# Tuning a nanobody against a DUF3820 protein

The target was a DUF3820 family protein, or possibly one domain of it. Its site combined a helical surface rich in aromatic side chains with neighbouring loops that offered backbone hydrogen bonds. The binder was a nanobody, with three variable loops, CDR1 to CDR3, on a supporting framework.

Target sequence: MNLGSSPDPNHLIELANYKMPFGKYEGRYLANIPEYYFVWFKQKGFPEGKLGRMMAEMYELKLNGLEGLVQKLIKK

Starting nanobody: QVQLQESGGGLVQPGGSLRLSCAASGDVSSIIEMGWYRQSPGKQRELVATILGDIPLDHVYSVKGRFTISRENAKNAWYLQMNSLKPEDTGVYYCHALIRSGTGSWGQGTQVTVSS

A model of the two together, with the target as the first chain:
Amino acid sequence: MNLGSSPDPNHLIELANYKMPFGKYEGRYLANIPEYYFVWFKQKGFPEGKLGRMMAEMYELKLNGLEGLVQKLIKK
Amino acid sequence: QVQLQESGGGLVQPGGSLRLSCAASGDVSSIIEMGWYRQSPGKQRELVATILGDIPLDHVYSVKGRFTISRENAKNAWYLQMNSLKPEDTGVYYCHALIRSGTGSWGQGTQVTVSS
Repeated sequence: MNLGSSPDPNHLIELANYKMPFGKYEGRYLANIPEYYFVWFKQKGFPEGKLGRMMAEMYELKLNGLEGLVQKLIKK
Repeated sequence: QVQLQESGGGLVQPGGSLRLSCAASGDVSSIIEMGWYRQSPGKQRELVATILGDIPLDHVYSVKGRFTISRENAKNAWYLQMNSLKPEDTGVYYCHALIRSGTGSWGQGTQVTVSS
């Protein structure tokens, strides 16, 4: 996903609050998962469906140095 | 669709060792990450170790240096080697597969009891 091309505040909030459902980083917000984990999925293919789409979008944000802005949208 | 079956649990004395096995059947090629989890009485299920593809990930500070995850592709099997077992390691151990579809598959669990 490109943050500046089709901004939807509800989607950005959803992405910011999306947690990894399984695996090493289960329960962690995608924004707080280390980039190396996403690199592996980029190389080998993200999962299908919503999980994969959210991970791919977060990876693009991390590549552009924008994960910190999304982290500010995490609900507390 | 993936089916998982754990084995290798049992009763062991402190300081002992066990090797748990997770045998996979069905669409095994769709498994992208395998994890071992445990659930102690009265506690939530917790992640113990993971392997991403063929790469073990270091997620074992609570079990650092004692547990090792591995994979044997020829048998569609994943293993958890548990050494220097302690009473706090007692619990039901589950394997879990993250599937390419974006969903997960759980095994039935195997009991590990560490007691003198």

Every structure and binding outcome here came from computation, and nothing was measured. Residues are numbered sequentially along each chain, not by an antibody scheme.

At the start, the nanobody's CDR1 and CDR2 covered the target's helical Tyr37, Trp40 and Phe41 and met the loop around its Lys24. CDR3 reached the target's Phe22, Gly45 and Glu48. In each round, a script changed the running best, initially this starting design, and the variant was compared with it.

## Round 1: position 33

Changing the nanobody's glutamate 33 to isoleucine, in CDR1, lowered predicted affinity. The glutamate had lain against the target's Gly23 and Tyr37, hydrogen bonding to that tyrosine and to the Lys24 backbone. An isoleucine side chain can make neither bond, which may explain why the variant could not be placed reliably.

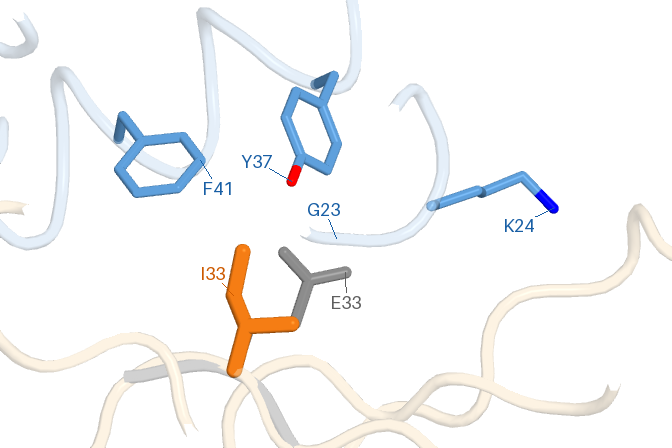
Glutamate 33 to isoleucine, overlaid on the earlier pose near target Gly23, Lys24 and Tyr37, with the old side chain gray, the new one orange and target residues blue. These views use one predicted model apiece and draw its polar contacts as dashes; the text follows the consensus of the predictions, so the two can differ.

## Round 2: positions 57 and 101

Leucine 57 to isoleucine in CDR2, with serine 101 to arginine in CDR3, gave a predicted loss. The leucine had rested on the target's Lys24 and Tyr37, while the serine only grazed its Glu48. Arginine might have paired with that acid, but no dependable pose emerged, and this round alone could not separate the changes.

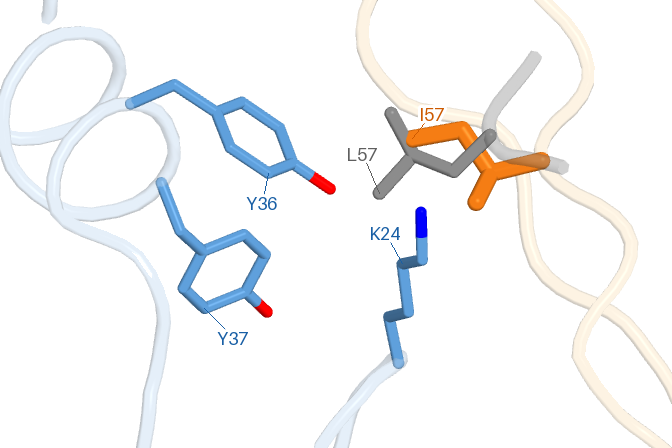
Leucine 57 to isoleucine beside target Lys24, Tyr36 and Tyr37.

## Round 3: position 57

With leucine 57 to isoleucine alone, predicted affinity was again lower, and the pose again uncertain. Isoleucine matches leucine in size but branches nearer the backbone. The fit against the target's Lys24 and Tyr37 therefore seemed to depend on shape as well as greasiness.

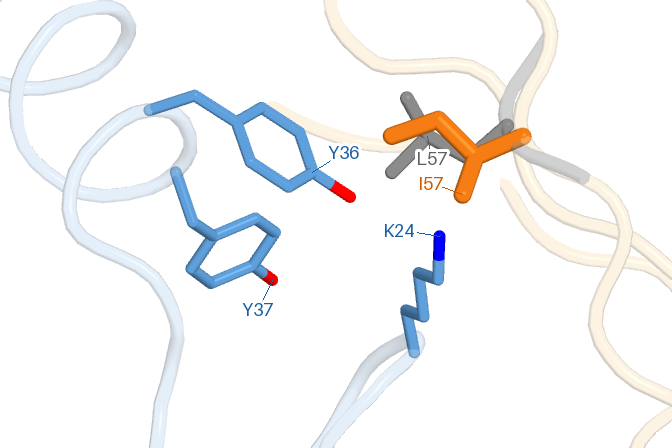
Leucine 57 to isoleucine by itself, near target Lys24, Tyr36 and Tyr37.

## Round 4: positions 53 and 57

A predicted loss followed glycine 53 to glutamate and leucine 57 to alanine, both in CDR2. The glycine had brushed the target's Trp40. Alanine was probably too short to reach the target's Lys24 and Tyr37 as leucine did, but without a trustworthy pose, the added charge remained a suspect too.

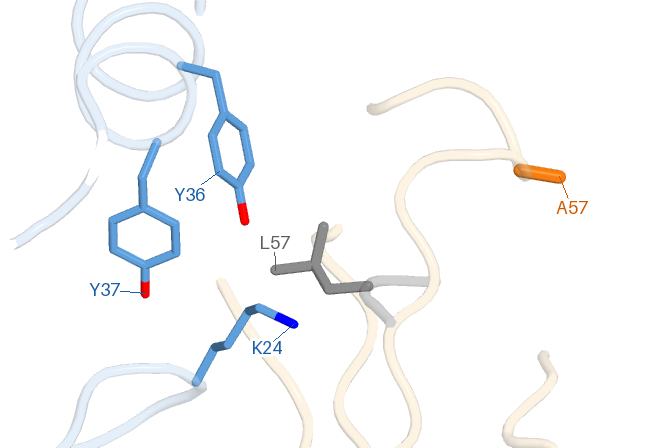
Leucine 57 to alanine, overlaid on the earlier pose near target Lys24 and Tyr37.

## Round 5: position 52

Leucine 52 to valine, in CDR2, lowered predicted affinity. The leucine had nestled among the rings of the target's Tyr37, Trp40 and Phe41. The variant found no convincing placement, perhaps because the shorter valine could not fill that space.

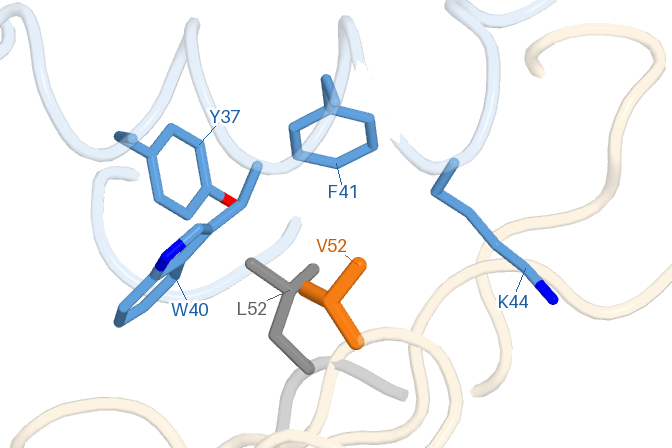
Leucine 52 to valine beside target Tyr37, Trp40 and Phe41.

## Round 6: position 50

For threonine 50 to leucine, also in CDR2, the result was a predicted loss. The small, polar threonine had sat against the target's Lys24. Leucine may have crowded the lysine, though the modelled complex was too uncertain to tell. The starting design remained the running best.

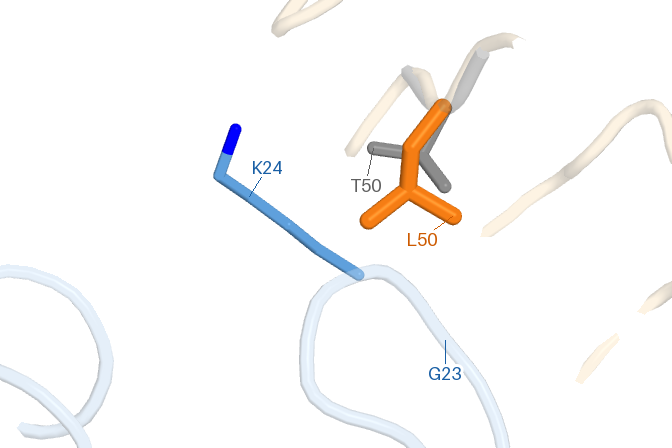
Threonine 50 to leucine, overlaid on the earlier pose near target Gly23 and Lys24.

## Round 7: position 98

Leucine 98 to tryptophan, in CDR3, raised predicted affinity and was carried forward. Leucine had touched only the target's Phe22. Tryptophan kept that contact and extended to Met20, Gly23, Tyr37, Phe41, Pro47, Leu51 and Met55. Its broad double ring apparently filled a hydrophobic pocket between the target's loops and helices, outweighing a lost contact between nanobody His59 and target Lys24.

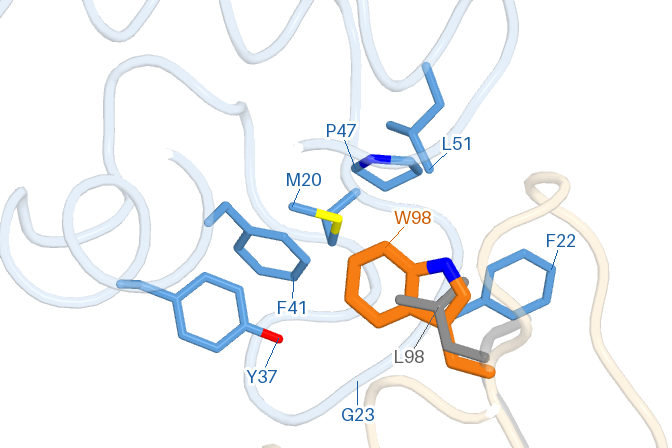
Leucine 98 to tryptophan among target Met20, Phe22, Tyr37, Phe41, Pro47 and Leu51.

## Round 8: position 102

Glycine 102 to asparagine, in CDR3, brought a predicted gain and joined the running best. Glycine had merely skimmed the target's Phe22 and Glu48. Asparagine hydrogen bonded to the Glu48 backbone and leaned on Leu51, so a short polar side chain seemed to suit this edge of the site. Meanwhile, the nanobody's own framework Tyr37 lost its hydrogen bond to target Glu26.

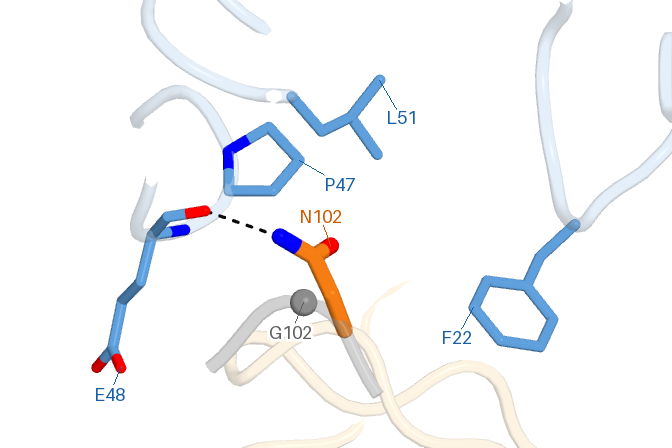
Glycine 102 to asparagine near target Phe22, Glu48 and Leu51.

## Round 9: positions 32 and 99

Predicted affinity was higher with isoleucine 32 to leucine in CDR1 and isoleucine 99 to leucine in CDR3, and both were kept. Position 32 touched the target's Trp40, Phe41 and Pro47 before and after, while position 99 had no lasting target contact either way.

Nanobody Arg100 gained a hydrogen bond to the target's Lys44 backbone, as Asn102 lost its bond to the Glu48 backbone. These contacts did not clearly explain the gain, and neither change could be credited alone.

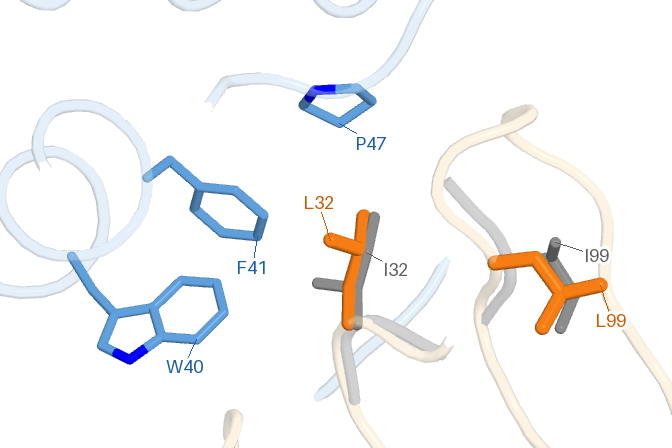
Isoleucine 32 to leucine and isoleucine 99 to leucine, with target Trp40, Phe41 and Pro47.

## Round 10: position 52

Leucine 52 to tryptophan caused a large predicted loss. Leucine had fitted against the target's Tyr37, Trp40 and Phe41, whereas the variant had no credible pose. Since valine had also fared poorly, this spot seemed to need an intermediate size.

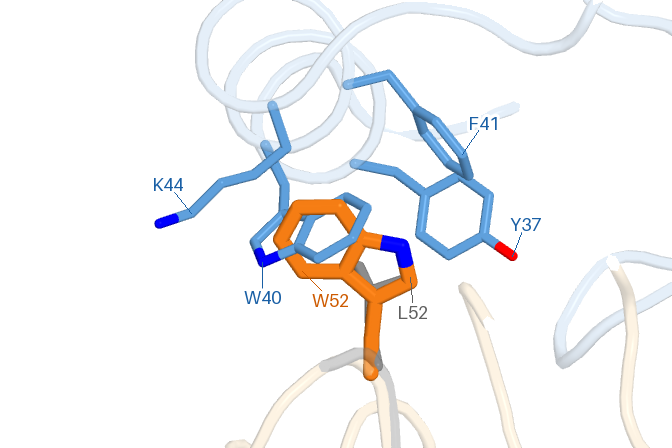
Leucine 52 to tryptophan, overlaid on the earlier pose near target Tyr37, Trp40 and Phe41.

## Round 11: position 98

After tryptophan 98 to tyrosine, predicted affinity was far lower. Tryptophan had spanned the target's pocket from Phe22 to Phe41 and Leu51. Tyrosine's smaller ring probably covered less and brought a hydroxyl into greasy surroundings, although the uncertain pose left this unconfirmed.

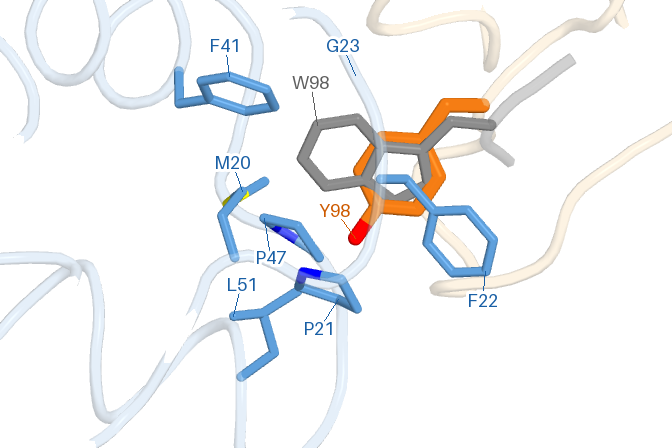
Tryptophan 98 to tyrosine among target Met20, Phe22, Phe41, Pro47 and Leu51.

## Round 12: positions 50 and 98

Threonine 50 to tryptophan, paired with tryptophan 98 to leucine, produced a steep predicted loss. The variant could not be positioned reliably. It put a bulky ring where threonine had met the target's Lys24 and reversed round 7's pocket filling, so both changes were plausible causes.

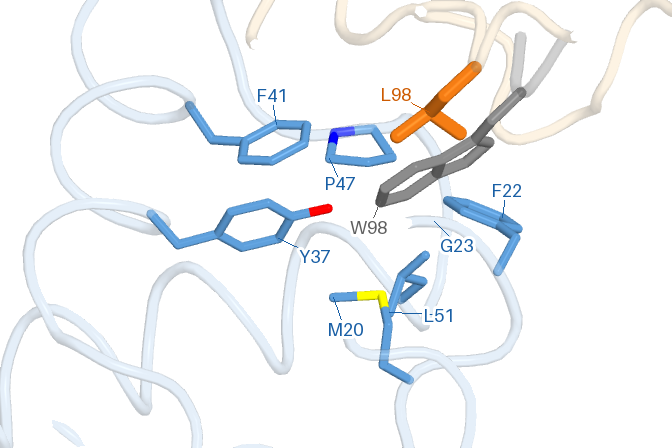
Tryptophan 98 to leucine among target Phe22, Tyr37, Phe41 and Leu51.

## Round 13: position 100

Arginine 100 to tyrosine, in CDR3, left predicted affinity lower. Arginine had hydrogen bonded to the target's backbone at Lys44 and Gly45. Tyrosine gave up those bonds and lay against Pro47 and Glu48, keeping the backbone-to-backbone bond with Glu48. The target's Pro47 also traded contact with nanobody Trp98 for contact with Asn102. This loop appeared to favor a long hydrogen bond donor over a ring.

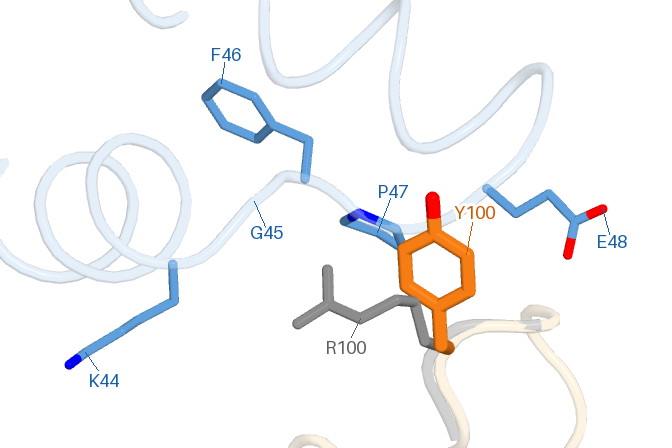
Arginine 100 to tyrosine along the target loop from Lys44 to Glu48.

## Round 14: positions 53 and 104

Predicted affinity fell sharply with glycine 53 to serine in CDR2 and glycine 104 to glutamate in CDR3. Position 53 exchanged a faint contact with target Trp40 for one with Lys44, and position 104 no longer grazed target Phe22.

Nanobody Trp98 lost the target's Met20 and Gly23 but gained Pro21. Nanobody Glu33 picked up target Phe22 as His96 lost it, and the framework bond to target Glu26 returned. Replacing flexible glycines may have shifted the fit around the pocket, but neither change was isolated.

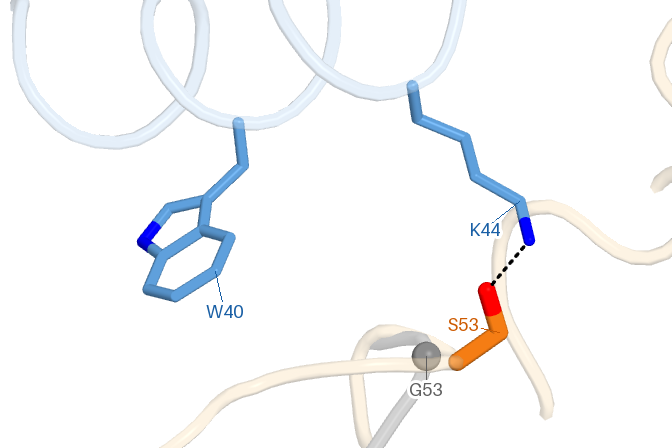
Glycine 53 to serine near target Trp40 and Lys44.

## Round 15: position 98

Tryptophan 98 to isoleucine gave a large predicted loss, with no reliable pose. Isoleucine is hydrophobic, but presumably lacked the breadth to bridge the target's Met20, Phe22, Phe41 and Leu51 as tryptophan had.

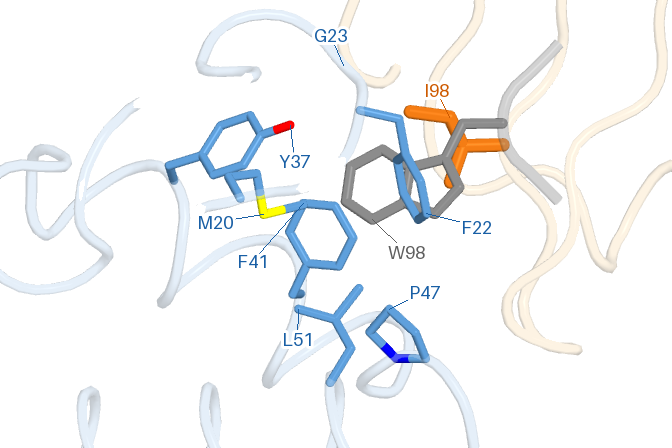
Tryptophan 98 to isoleucine among target Met20, Phe22, Phe41 and Leu51.

## Round 16: positions 52 and 102

Together, leucine 52 to tyrosine and asparagine 102 to glutamine made predicted affinity much lower. The leucine had met the target's aromatic helix, and the asparagine its Leu51. Both replacements were larger and might have crowded those surfaces, but the pose was too doubtful to say which mattered.

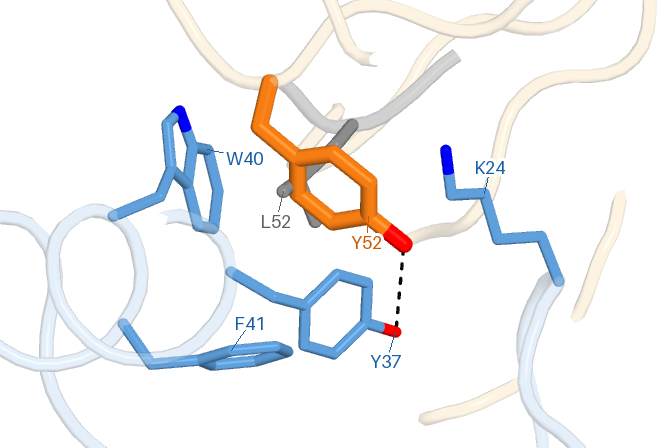
Leucine 52 to tyrosine beside target Tyr37, Trp40 and Phe41.

## Round 17: position 52

A large predicted loss came from leucine 52 to phenylalanine. Even without tyrosine's hydroxyl, a ring yielded no convincing placement against the target's Tyr37, Trp40 and Phe41. That suggested a problem of size and shape rather than polarity.

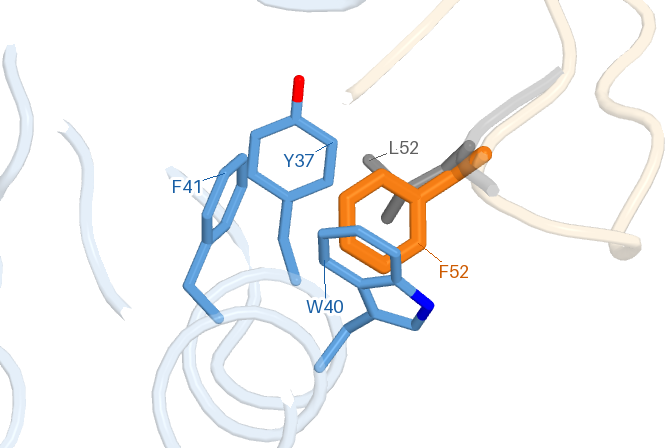
Leucine 52 to phenylalanine, overlaid on the earlier pose near target Tyr37, Trp40 and Phe41.

## Round 18: positions 53 and 98

Glycine 53 to methionine with tryptophan 98 to isoleucine left predicted affinity far lower and the pose unresolved. Removing the pocket-filling tryptophan had been enough for that in round 15. Methionine, replacing a glycine at the edge of target Trp40, offered no evident rescue.

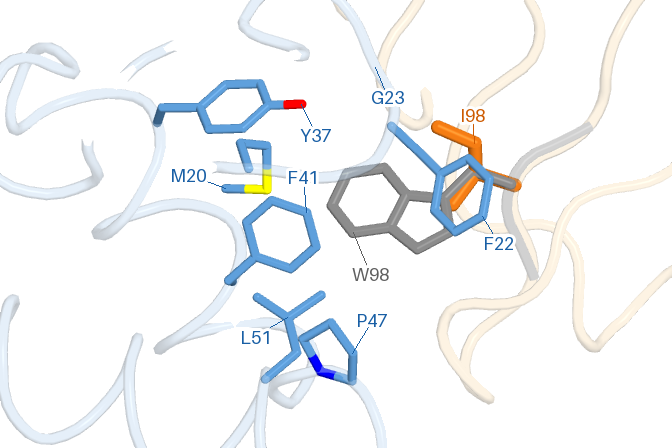
Tryptophan 98 to isoleucine, overlaid on the earlier pose near target Phe22, Tyr37, Phe41 and Leu51.

## Round 19: position 101

Serine 101 to tyrosine resulted in a large predicted loss. Tyrosine made fuller contact with the target's Glu48 than serine had. However, nanobody Arg100 lost its bonds to the target's Lys44 and Gly45 backbone, and nanobody Leu32 lost target Trp40. The new contact seemingly came at the expense of more useful ones.

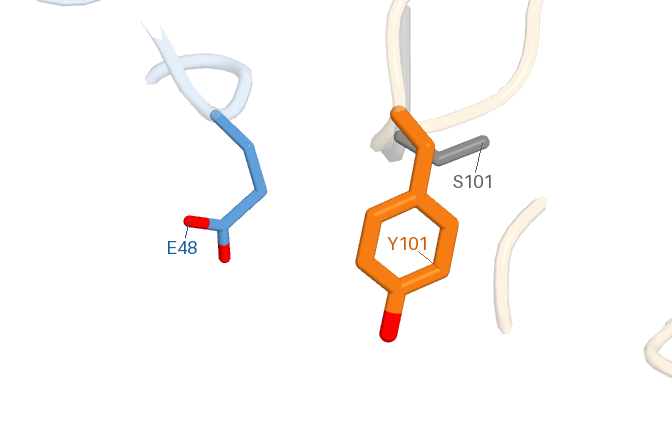
Serine 101 to tyrosine beside target Glu48.

## The final design

The overall best was the round 9 design, carrying leucine 98 to tryptophan, glycine 102 to asparagine, and isoleucine to leucine at 32 and 99. Its predicted affinity was far higher than the starting design's, and its interface was modelled with moderate confidence.

Final nanobody: QVQLQESGGGLVQPGGSLRLSCAASGDVSSILEMGWYRQSPGKQRELVATILGDIPLDHVYSVKGRFTISRENAKNAWYLQMNSLKPEDTGVYYCHAWLRSNTGSWGQGTQVTVSS

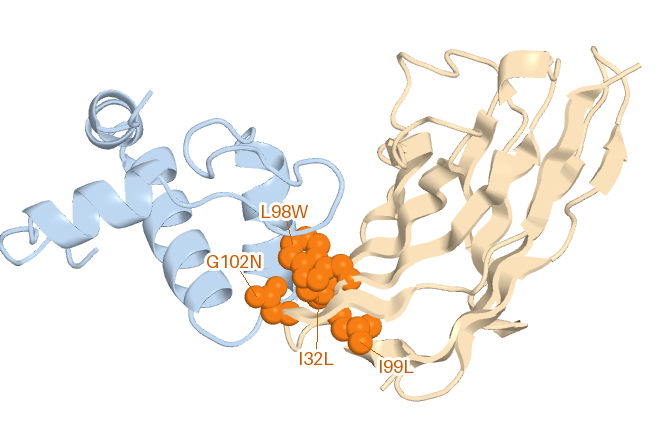
The whole final complex, with the target pale blue, the nanobody pale orange and side chains that differ from the start as orange spheres.

## What this target wants from a binder

The predictions favored a broad hydrophobic ring, tryptophan, at nanobody position 98, filling the pocket lined by target Phe22, Tyr37, Phe41, Pro47 and Leu51. Along the target's aromatic helix, they favored medium aliphatic side chains: leucine at nanobody positions 52 and 57 and, less certainly, 32.

Polar nanobody residues completed the modelled interface. Glu33 hydrogen bonded to target Tyr37 and the Lys24 backbone, and the long Arg100 reached the backbone at target Lys44 and Gly45. Compact Thr50 and Asn102 suited the surfaces at target Lys24 and Leu51, respectively.

The predictions argued against smaller side chains at nanobody position 98, rings at 52, 100 or 101, extra bulk at 50, early branching at 52 or 57, and a nonpolar residue at 33. Replacing the nanobody's glycines at 53 and 104 also looked risky, though these were only tested in paired changes.